# Side-chain replacements in a minibinder against RimM

The target was the PRC barrel domain of ribosome maturation factor RimM from Corynebacterium jeikeium.

Target sequence: DDGFYDHELEGLTAYLLAPGTDLKGDEIQLGDLVGEVVAVEHTPAGQLLVILIDAESQLPTAGKEVLVPFRHQIVPVVDLEEEILVLTPPEGL

Starting binder sequence: MEIYVLFLPELLRSSDPDLRRVGRETLAYARRRAANGGRPRPPPPPARAAADGEDRDFPARRR

Here is the predicted structure of the unmutated complex.
């Protein structure tokens, strides 16, 4: 539950977490490029990132905006110095 | 036209009931967004959060 201003998040480049990355280590391996955060929207459930998926992405949503809940389970890393953030599916099983 | 929620199936089936709720609420929001042809107007911002006492209670709390 990190506190960030909207303007700090807008413009960050989103990547998937590389398979097998150990989040306990200092080295986070970036997987596929997802896209760019273009907006932050606020709902009663919290912040949502609006990410414009890179047009050349392998994701089926290439070129479209997607909503990503801004929760640690989904966004484990935000690095304002490198201007990136990392996304991963929440653990459910 | 369609609005997507990243990881929606994973959110909806999470073992964490809070994440399941987040998935449902985000989907509902996404559907309202799509019905408005894009970005719905955000709800009026809450009045400054008098009960919470913070001026910037949105993600900006550096706590």
């Amino acid at each position: 539950d990190d506190g960030f201003y909207d303007h700090e998040l807008e413009g960050l480049t989103a990547y998937l977490l590389a398979p097998g990355t150990d989040l306990k280590g200092d080295e986070i391996q970036l997987g596929d490029l997802v896209g760019e955060v273009v907006a932050v929207e606020h709902t009663p459930a919290g912040q949502l990132l609006v990410i414009l998926i890179d047009a050349e992405s392998q994701l089926p949503t290439a070129g479209k905006e997607v909503l990503v809940p801004f929760r640690h389970q989904i966004v484990p890393v935000v690095d304002l110095e490198e201007e990136i953030l990392v996304l991963t599916p929440p653990e459910g099983l | 036209m369609e609005i997507y929620v990243l990881f929606l199936p994973e959110l909806l089936r999470s073992s964490d009931p809070d994440l399941r709720r987040v998935g449902r609420e985000t989907l509902a929001y996404a559907r309202r967004r799509a019905a408005n042809g894009g970005r719905p107007r955000p709800p009026p911002p809450p009045a400054r959060a008098a009960a919470d006492g913070e001026d910037r209670d949105f993600p900006a709390r550096r706590r």

All structures here were computed, and every effect on binding is a prediction drawn from them rather than a measurement.

## The binder's C-terminal loop

Trial 1 made the replacement P44A in a binder loop, where Pro44 had no lasting contact with the target. It was predicted to be neutral and was not kept. Alanine found no steady partner either, which may explain the result, although binder Ile3 lost its packing against target Leu67.

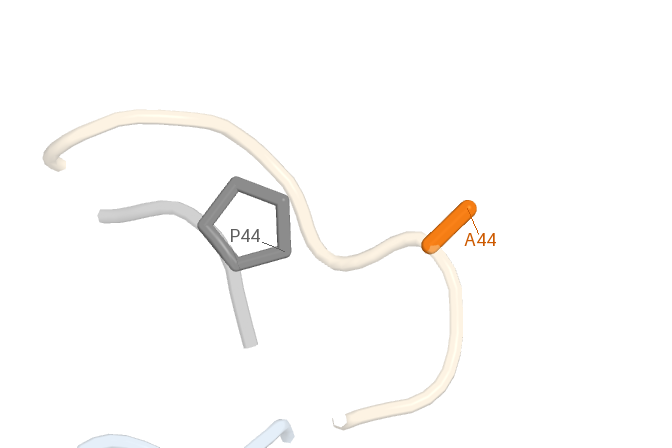
P44A, with the old binder overlaid on the new pose, the old side chain gray and the new one orange; target residues, blue in these close-ups, are too distant to appear. Here and below, any dashes link polar atoms that lie close in one sampled model; the description keeps to bonds found in a majority of the models.

In trial 2, P59N replaced a binder proline whose backbone was hydrogen-bonded to that of target Phe4. No change in affinity was expected, and proline stayed. Asn59 lost the bond but rested against target Gly3 and Phe4, perhaps an even exchange.

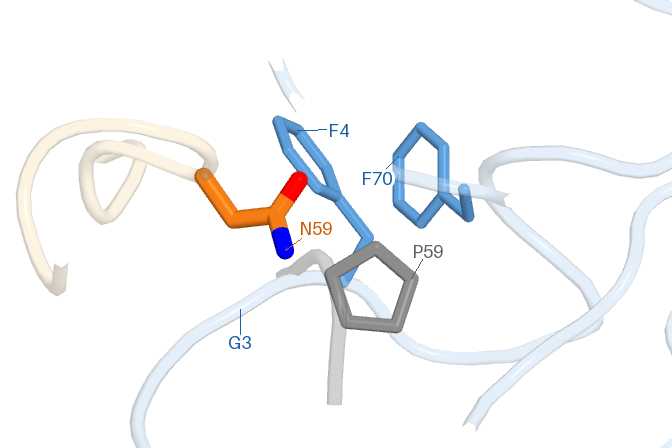
P59N with target Gly3, Phe4 and Phe70, the old binder overlaid on the new pose.

Trial 3, R61L, removed a binder arginine that lay against target Asp2 and Gly3. The predicted effect was neutral, so the starting design stood. The pose shifted and Leu61 had no stable contact, suggesting that the arginine's packing contributed little in this design.

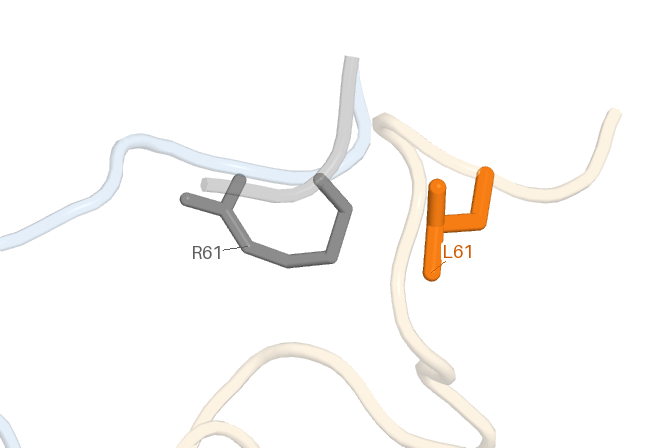
R61L, the old binder overlaid on the new pose, with no target residue near enough to draw.

Trial 4 introduced A60L where the binder's alanine only grazed target Gly3 and Phe4. This too was predicted to be neutral and was set aside. Leu60 brushed target Pro76 and Val78 instead, probably too lightly to bury much of its added hydrophobic surface.

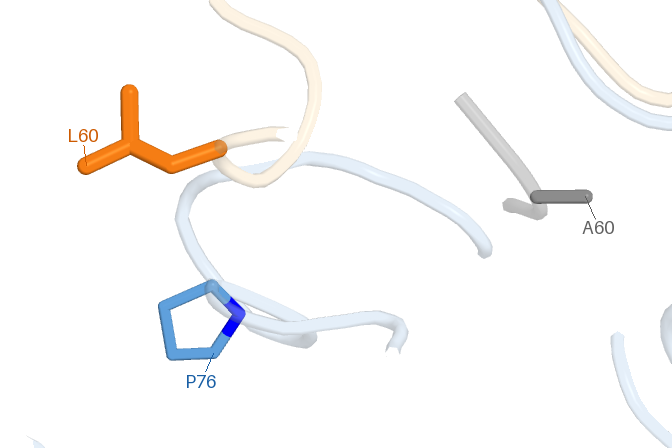
A60L with target Pro76, the old binder overlaid on the new pose.

## Hydrophobic surfaces of the target

Trial 5 tested F7W in the binder's N-terminal loop, where Phe7 nestled against target Ile74, Leu87, Thr88, Pro89 and Pro90. Affinity was expected to stay about the same, and phenylalanine was retained. Trp7 held those contacts and reached target Leu16, while binder Val5 and Thr26 gained packing against target Leu67 and Pro69, respectively. This largely nonpolar patch apparently had room for a bigger ring without rewarding it.

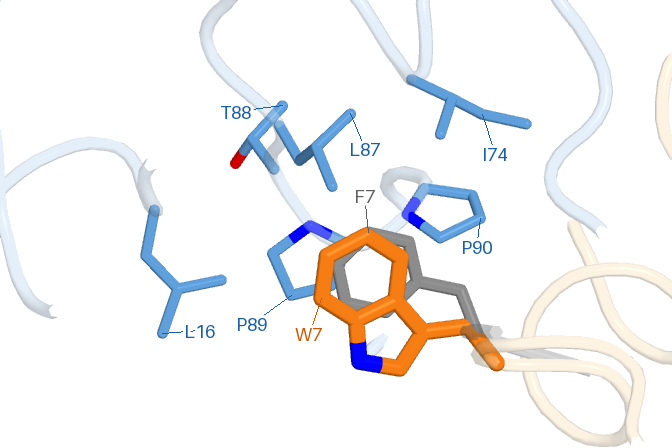
F7W among target Leu16, Ile74, Leu87, Thr88, Pro89 and Pro90.

Trial 6 combined E2P and F58Y, in loops at opposite ends of the binder; neither old residue touched the target consistently. The pair was expected to enhance affinity, and this variant became the best design so far.

Binder Pro2 still had no steady partner, but Tyr58 settled against target Asp2, Phe4, Phe70, Arg71 and His72. It also formed a hydrogen bond to the backbone of target Val75, and its own backbone bonded to target Gln47. Nearby, binder Arg61 gained a salt bridge with target Asp1, while binder Arg33 lost its bridge to target Glu65. Tyrosine adds a hydroxyl to the phenylalanine ring, and bonding through that group plausibly held the ring among the target's aromatic residues. Neither replacement was tested alone, however, so the benefit belongs to the pair.

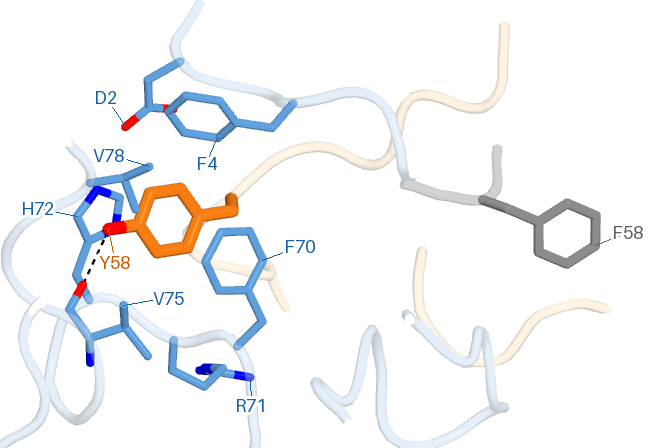
F58Y with target Asp2, Phe4, Phe70, Arg71, His72, Val75 and Val78, the old binder overlaid on the new pose.

In trial 7, F7V replaced the binder ring that spanned target Ile74 and Leu87 through Pro90. It was predicted to be deleterious and was dropped. Val7 reached only target Ile74 and Pro90, and binder Glu10 lost contact with target Pro89 and Pro90. New packing of binder Leu6 against target Pro90 and Leu93 apparently did not compensate. Since phenylalanine and tryptophan fared alike, the patch probably needs a large side chain to cover it.

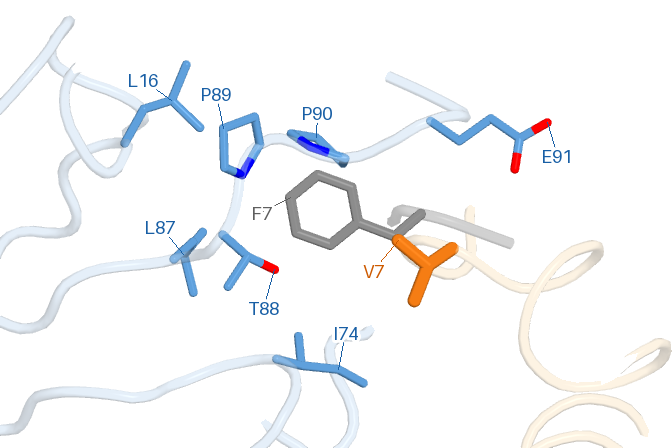
F7V with target Leu16, Ile74 and Leu87 through Glu91.

## The binder's helices

Trial 8 placed Y29S in the binder's second helix. Tyr29 had hydrogen-bonded to target Glu41 and packed against that residue and target Thr43, Leu48 and Leu67. The replacement was expected to reduce affinity, so tyrosine stayed. Ser29 lost the bond and only skimmed target Thr43, Leu48 and Leu67. Serine also carries a hydroxyl, but was likely too short to reach the carboxylate or cover the leucines. Farther away, binder Tyr58 lost its bond to target Gln47 and binder Arg61 its bridge to target Asp1, which may have added to the cost.

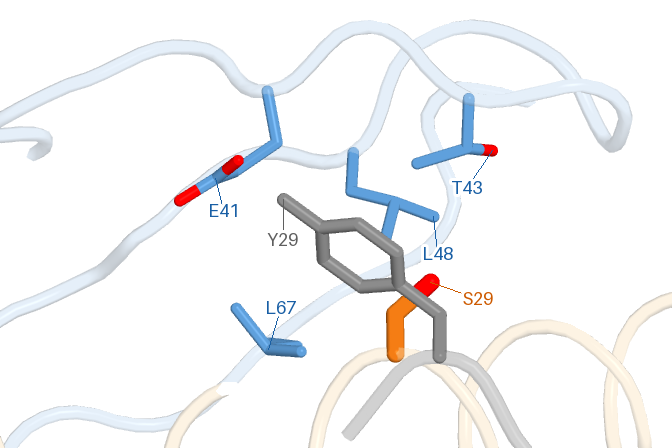
Y29S beside target Glu41, Thr43, Leu48 and Leu67.

Trial 9 made L11I in the binder's first helix, where leucine touched target Pro69, Ile74 and Pro90. Predicted to be beneficial, it was carried forward. Ile11 had the same partners, but its surroundings changed: binder Arg13 and Ser15 formed backbone hydrogen bonds with the backbones of target Leu93 and Glu91, respectively. Binder Leu19 also met target Arg71, while binder Phe7 lost target Pro90. Isoleucine branches closer to the main chain than leucine, and that shape may have reseated the helix against the target's C-terminal loop.

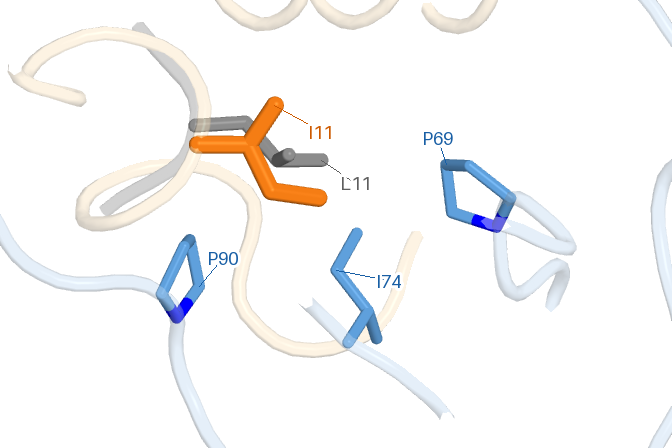
L11I against target Pro69, Ile74 and Pro90.

## Loops and charged residues around the interface

Trial 10, R62Q, changed an arginine in the binder's tail that leaned on target His42. The replacement was predicted to be neutral and was not adopted. Gln62 made only glancing contact with the histidine, so close packing there seemed to matter little.

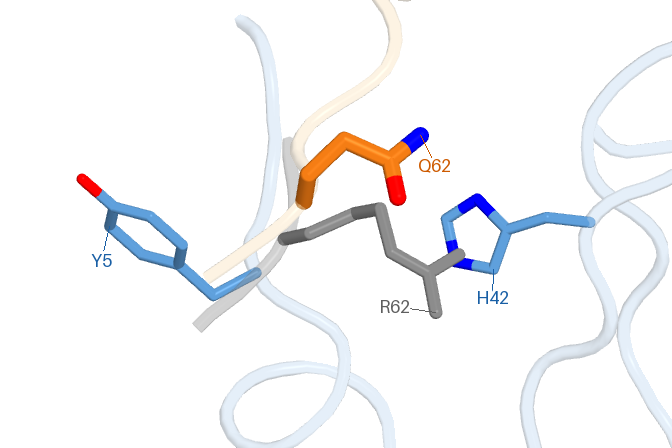
R62Q near target Tyr5 and His42.

Trial 11 paired P44H with P59R. By then binder Pro44 touched the target's own Pro44, and binder Pro59 lay against target Asp2 and Gly3. Together the replacements were expected to leave affinity unchanged, and both prolines stayed. In a shifted pose, binder His44 grazed target His42 and binder Arg59 had no lasting partner. Binder Asp57 lost its salt bridge to target Arg71, whereas binder Tyr58 gained a hydrogen bond to that arginine's backbone and packing against target Val75. Gains and losses may have cancelled.

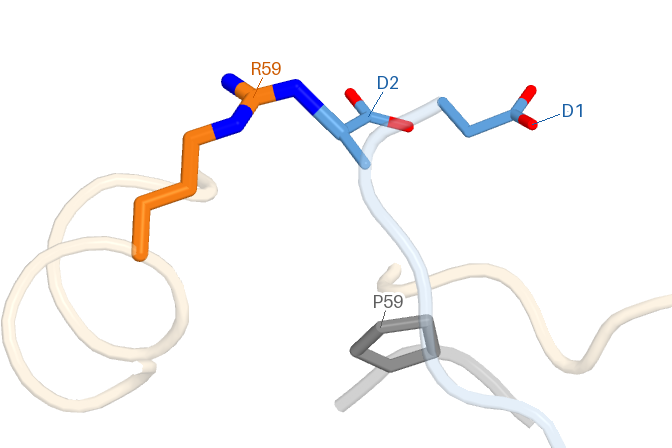
P59R with target Asp1 and Asp2, the old binder overlaid on the new pose.

In trial 12, R41L replaced a binder loop arginine that had no steady contact with the target. The change was expected to enhance affinity and joined the best design so far. Leu41 had no steady contact either. Binder Pro43 gained packing against target His42, and binder Tyr29 stopped packing against target Glu41. An effect on the loop's shape is possible, but the contacts do not clearly explain the result.

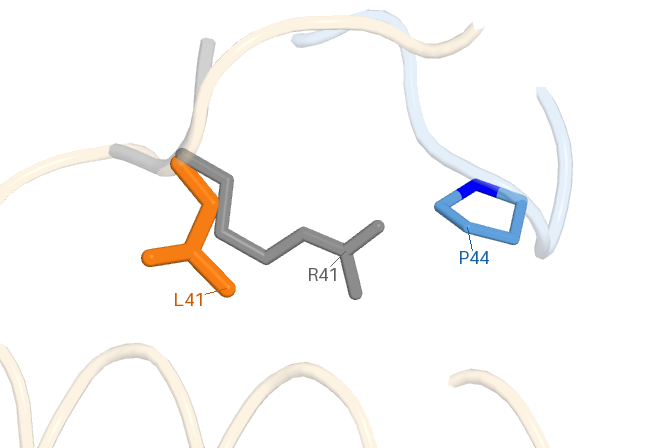
R41L with target Pro44.

Trial 13 reversed a charge in the binder's first helix with E10K, where glutamate rested on target Pro89 and Pro90. The prediction was neutral, and Glu10 remained. Lysine lay against the same prolines, suggesting that the contact relied on the methylene groups common to both side chains more than on charge.

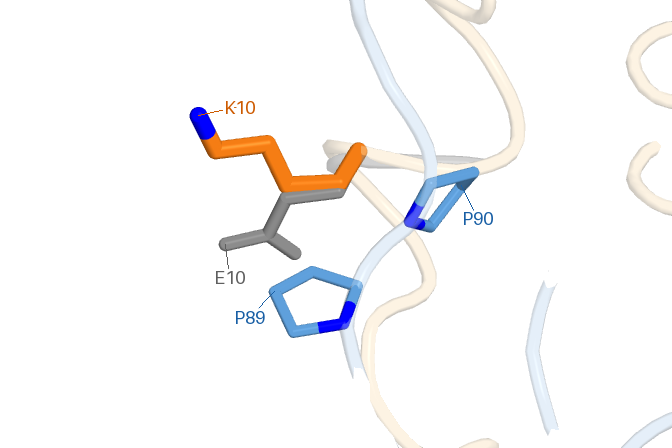
E10K beside target Pro89 and Pro90.

Trial 14, D57E, lengthened a binder loop aspartate that packed against target Arg71 and formed a salt bridge with it. Expected affinity was about the same, so aspartate was kept. Glu57 preserved both interactions, and binder Arg56 gained a main-chain hydrogen bond with target His72. The flexible arginine could apparently meet a carboxylate at either length.

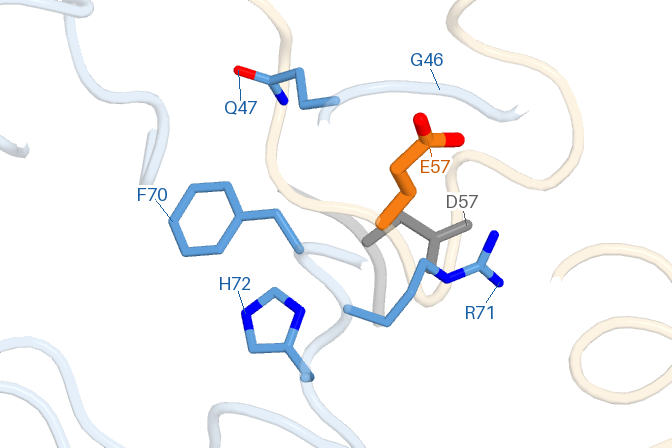
D57E with target Gly46, Gln47, Phe70, Arg71 and His72.

Trial 15 combined R33S in the binder's second helix with P44L in the following loop. Binder Arg33 had formed a salt bridge with target Glu41, and binder Pro44 had touched target Thr43 and Pro44. The combination was predicted to be deleterious and was discarded. Ser33 had no stable contact, while Leu44 kept the proline's partners. Binder Pro43 lost target His42, and binder Thr26 gained target Leu67. The missing salt bridge is a plausible cause, but this trial could not separate it from an effect of leucine on the loop.

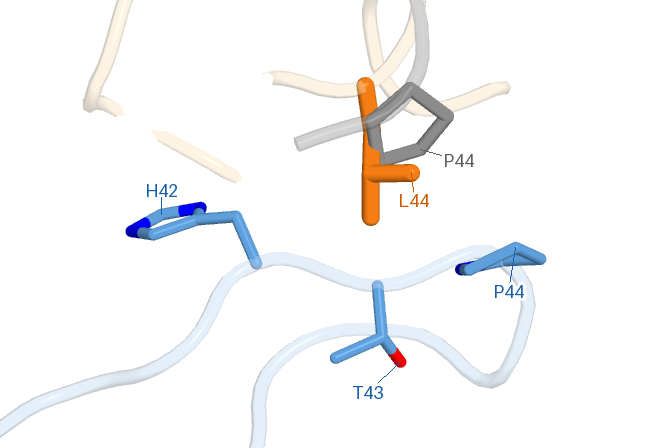
P44L alongside target His42, Thr43 and Pro44.

## The binder's C-terminal tip

Trial 16 applied R63D to the binder's terminal residue, which lightly touched target Tyr5 and His7. It was predicted to be neutral and was not carried forward. Asp63 still brushed target Tyr5, while binder Ser15 and Ala60 lost packing against target Leu93 and Gln47, respectively. So loosely engaged a position probably had little preference for either charge.

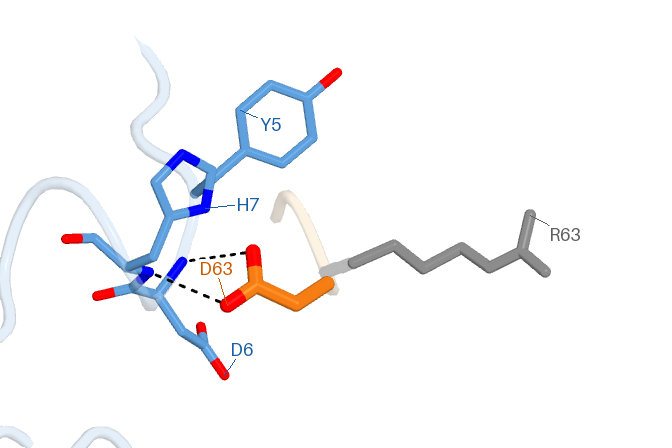
R63D near target Tyr5, Asp6 and His7.

In trial 17, R62L removed a binder arginine that now both packed against and hydrogen-bonded to target His42. No change in affinity was expected, and the best design so far stood. Leu62 left the histidine and merely grazed target Tyr5. Binder Arg61 gained a hydrogen bond to the backbone of target Gly3, and binder Arg63 met target Asp6. As with glutamine at this position, the histidine contact appeared dispensable.

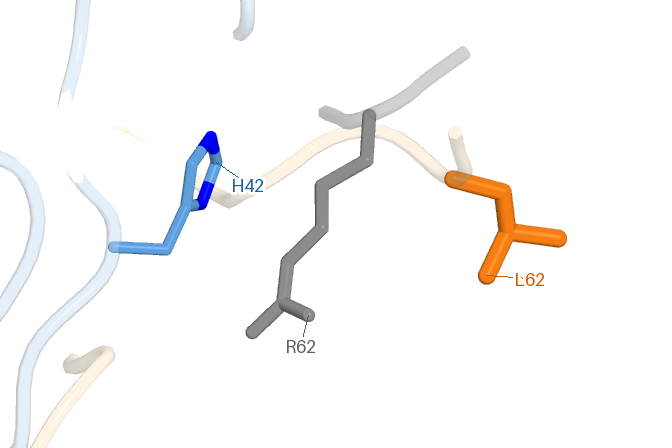
R62L with target His42.

## The target's proline-containing loops

Trial 18 made P44A again, this time in a binder whose Pro44 lay against target Thr43 and Pro44. Here the replacement was predicted to be beneficial, and it was kept. The backbone of Ala44 hydrogen-bonded to the backbones of target His42 and Thr43, and the residue still touched target Pro44. Binder Ala47 added packing and a main-chain hydrogen bond with that same proline, although binder Pro43 and Arg62 stopped packing against target His42.

Unlike proline, alanine has an amide hydrogen to donate and no ring restricting its backbone, which likely helped the chains pair. The same replacement had been predicted to be neutral in trial 1, when the position had no steady contact, so the benefit probably required a loop already lying beside the target.

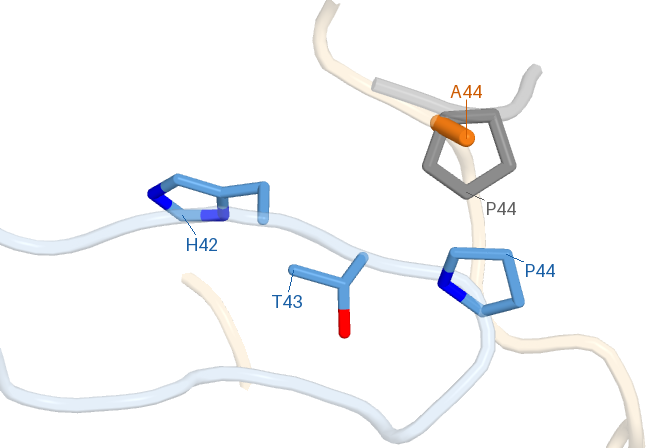
P44A alongside target His42, Thr43 and Pro44.

Trial 19 joined E10Q with A60S. Binder Glu10 had rested on target Pro89 and Pro90, and binder Ala60 had scarcely reached target Gln47. The pair was predicted to be neutral, and neither was adopted. Gln10 kept the proline contacts, as lysine had, again suggesting that charge mattered little there. Ser60 packed against target Gln47 and binder Arg62 regained target His42, with no evident net benefit.

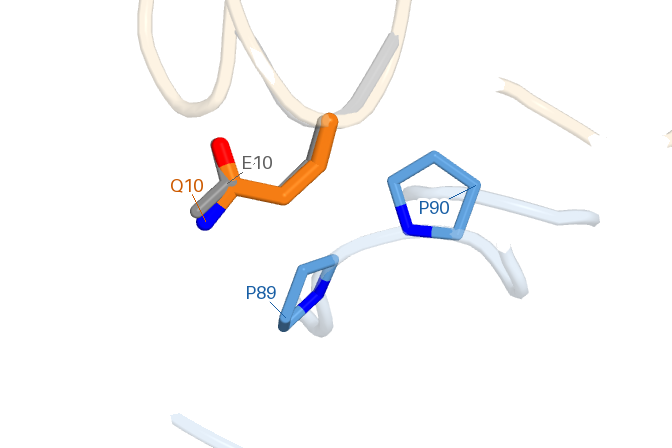
E10Q beside target Pro89 and Pro90.

## The whole interface

The best design overall came from trial 18 and carried E2P, L11I, R41L, P44A and F58Y. Together these replacements were expected to enhance affinity greatly over the start.

Final binder sequence: MPIYVLFLPEILRSSDPDLRRVGRETLAYARRRAANGGRPLPPAPPARAAADGEDRDYPARRR

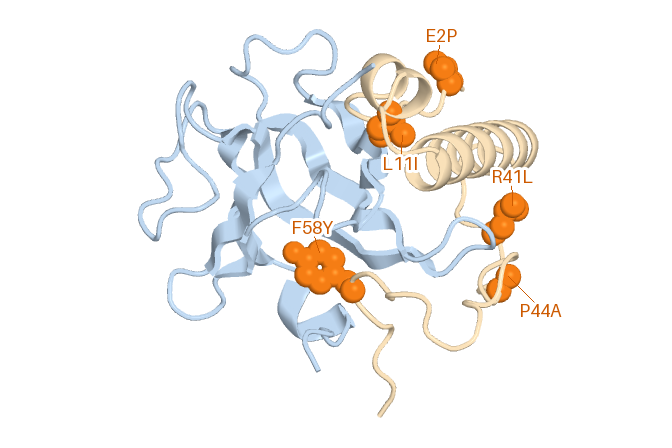
The final complex, with the target pale blue, the binder pale orange and the side chains that differ from the start as orange spheres.

Against this target, the predictions favored large side chains on the nonpolar surfaces. Binder position 7 did best with phenylalanine or tryptophan over target Ile74 and Leu87 through Pro89. At position 29, tyrosine covered target Leu48 and Leu67 while bonding to target Glu41. At position 11, isoleucine was preferred to leucine against target Pro69, Ile74 and Pro90. Binder Tyr58, favored together with Pro2, combined aromatic packing near target Phe4 and Phe70 with a bond to the backbone of target Val75.

The favored models also paired main chains: binder Tyr4 and Leu6 with target Leu67, binder Arg13 and Ser15 with the target's C-terminal loop, and binder Ala44 and Ala47 with target His42 through Pro44. Alanine was preferred to proline at binder position 44 once that loop lay against the target, and leucine to arginine at position 41, for unclear reasons. Either acidic residue at binder position 57 could pair with target Arg71, and the replacements tried at positions 10 and 59 through 63 made little predicted difference.

The predictions argued against small side chains at binder positions 7 and 29. Less certainly, because it was tested only alongside another replacement, they also argued against giving up binder Arg33 and its salt bridge to target Glu41.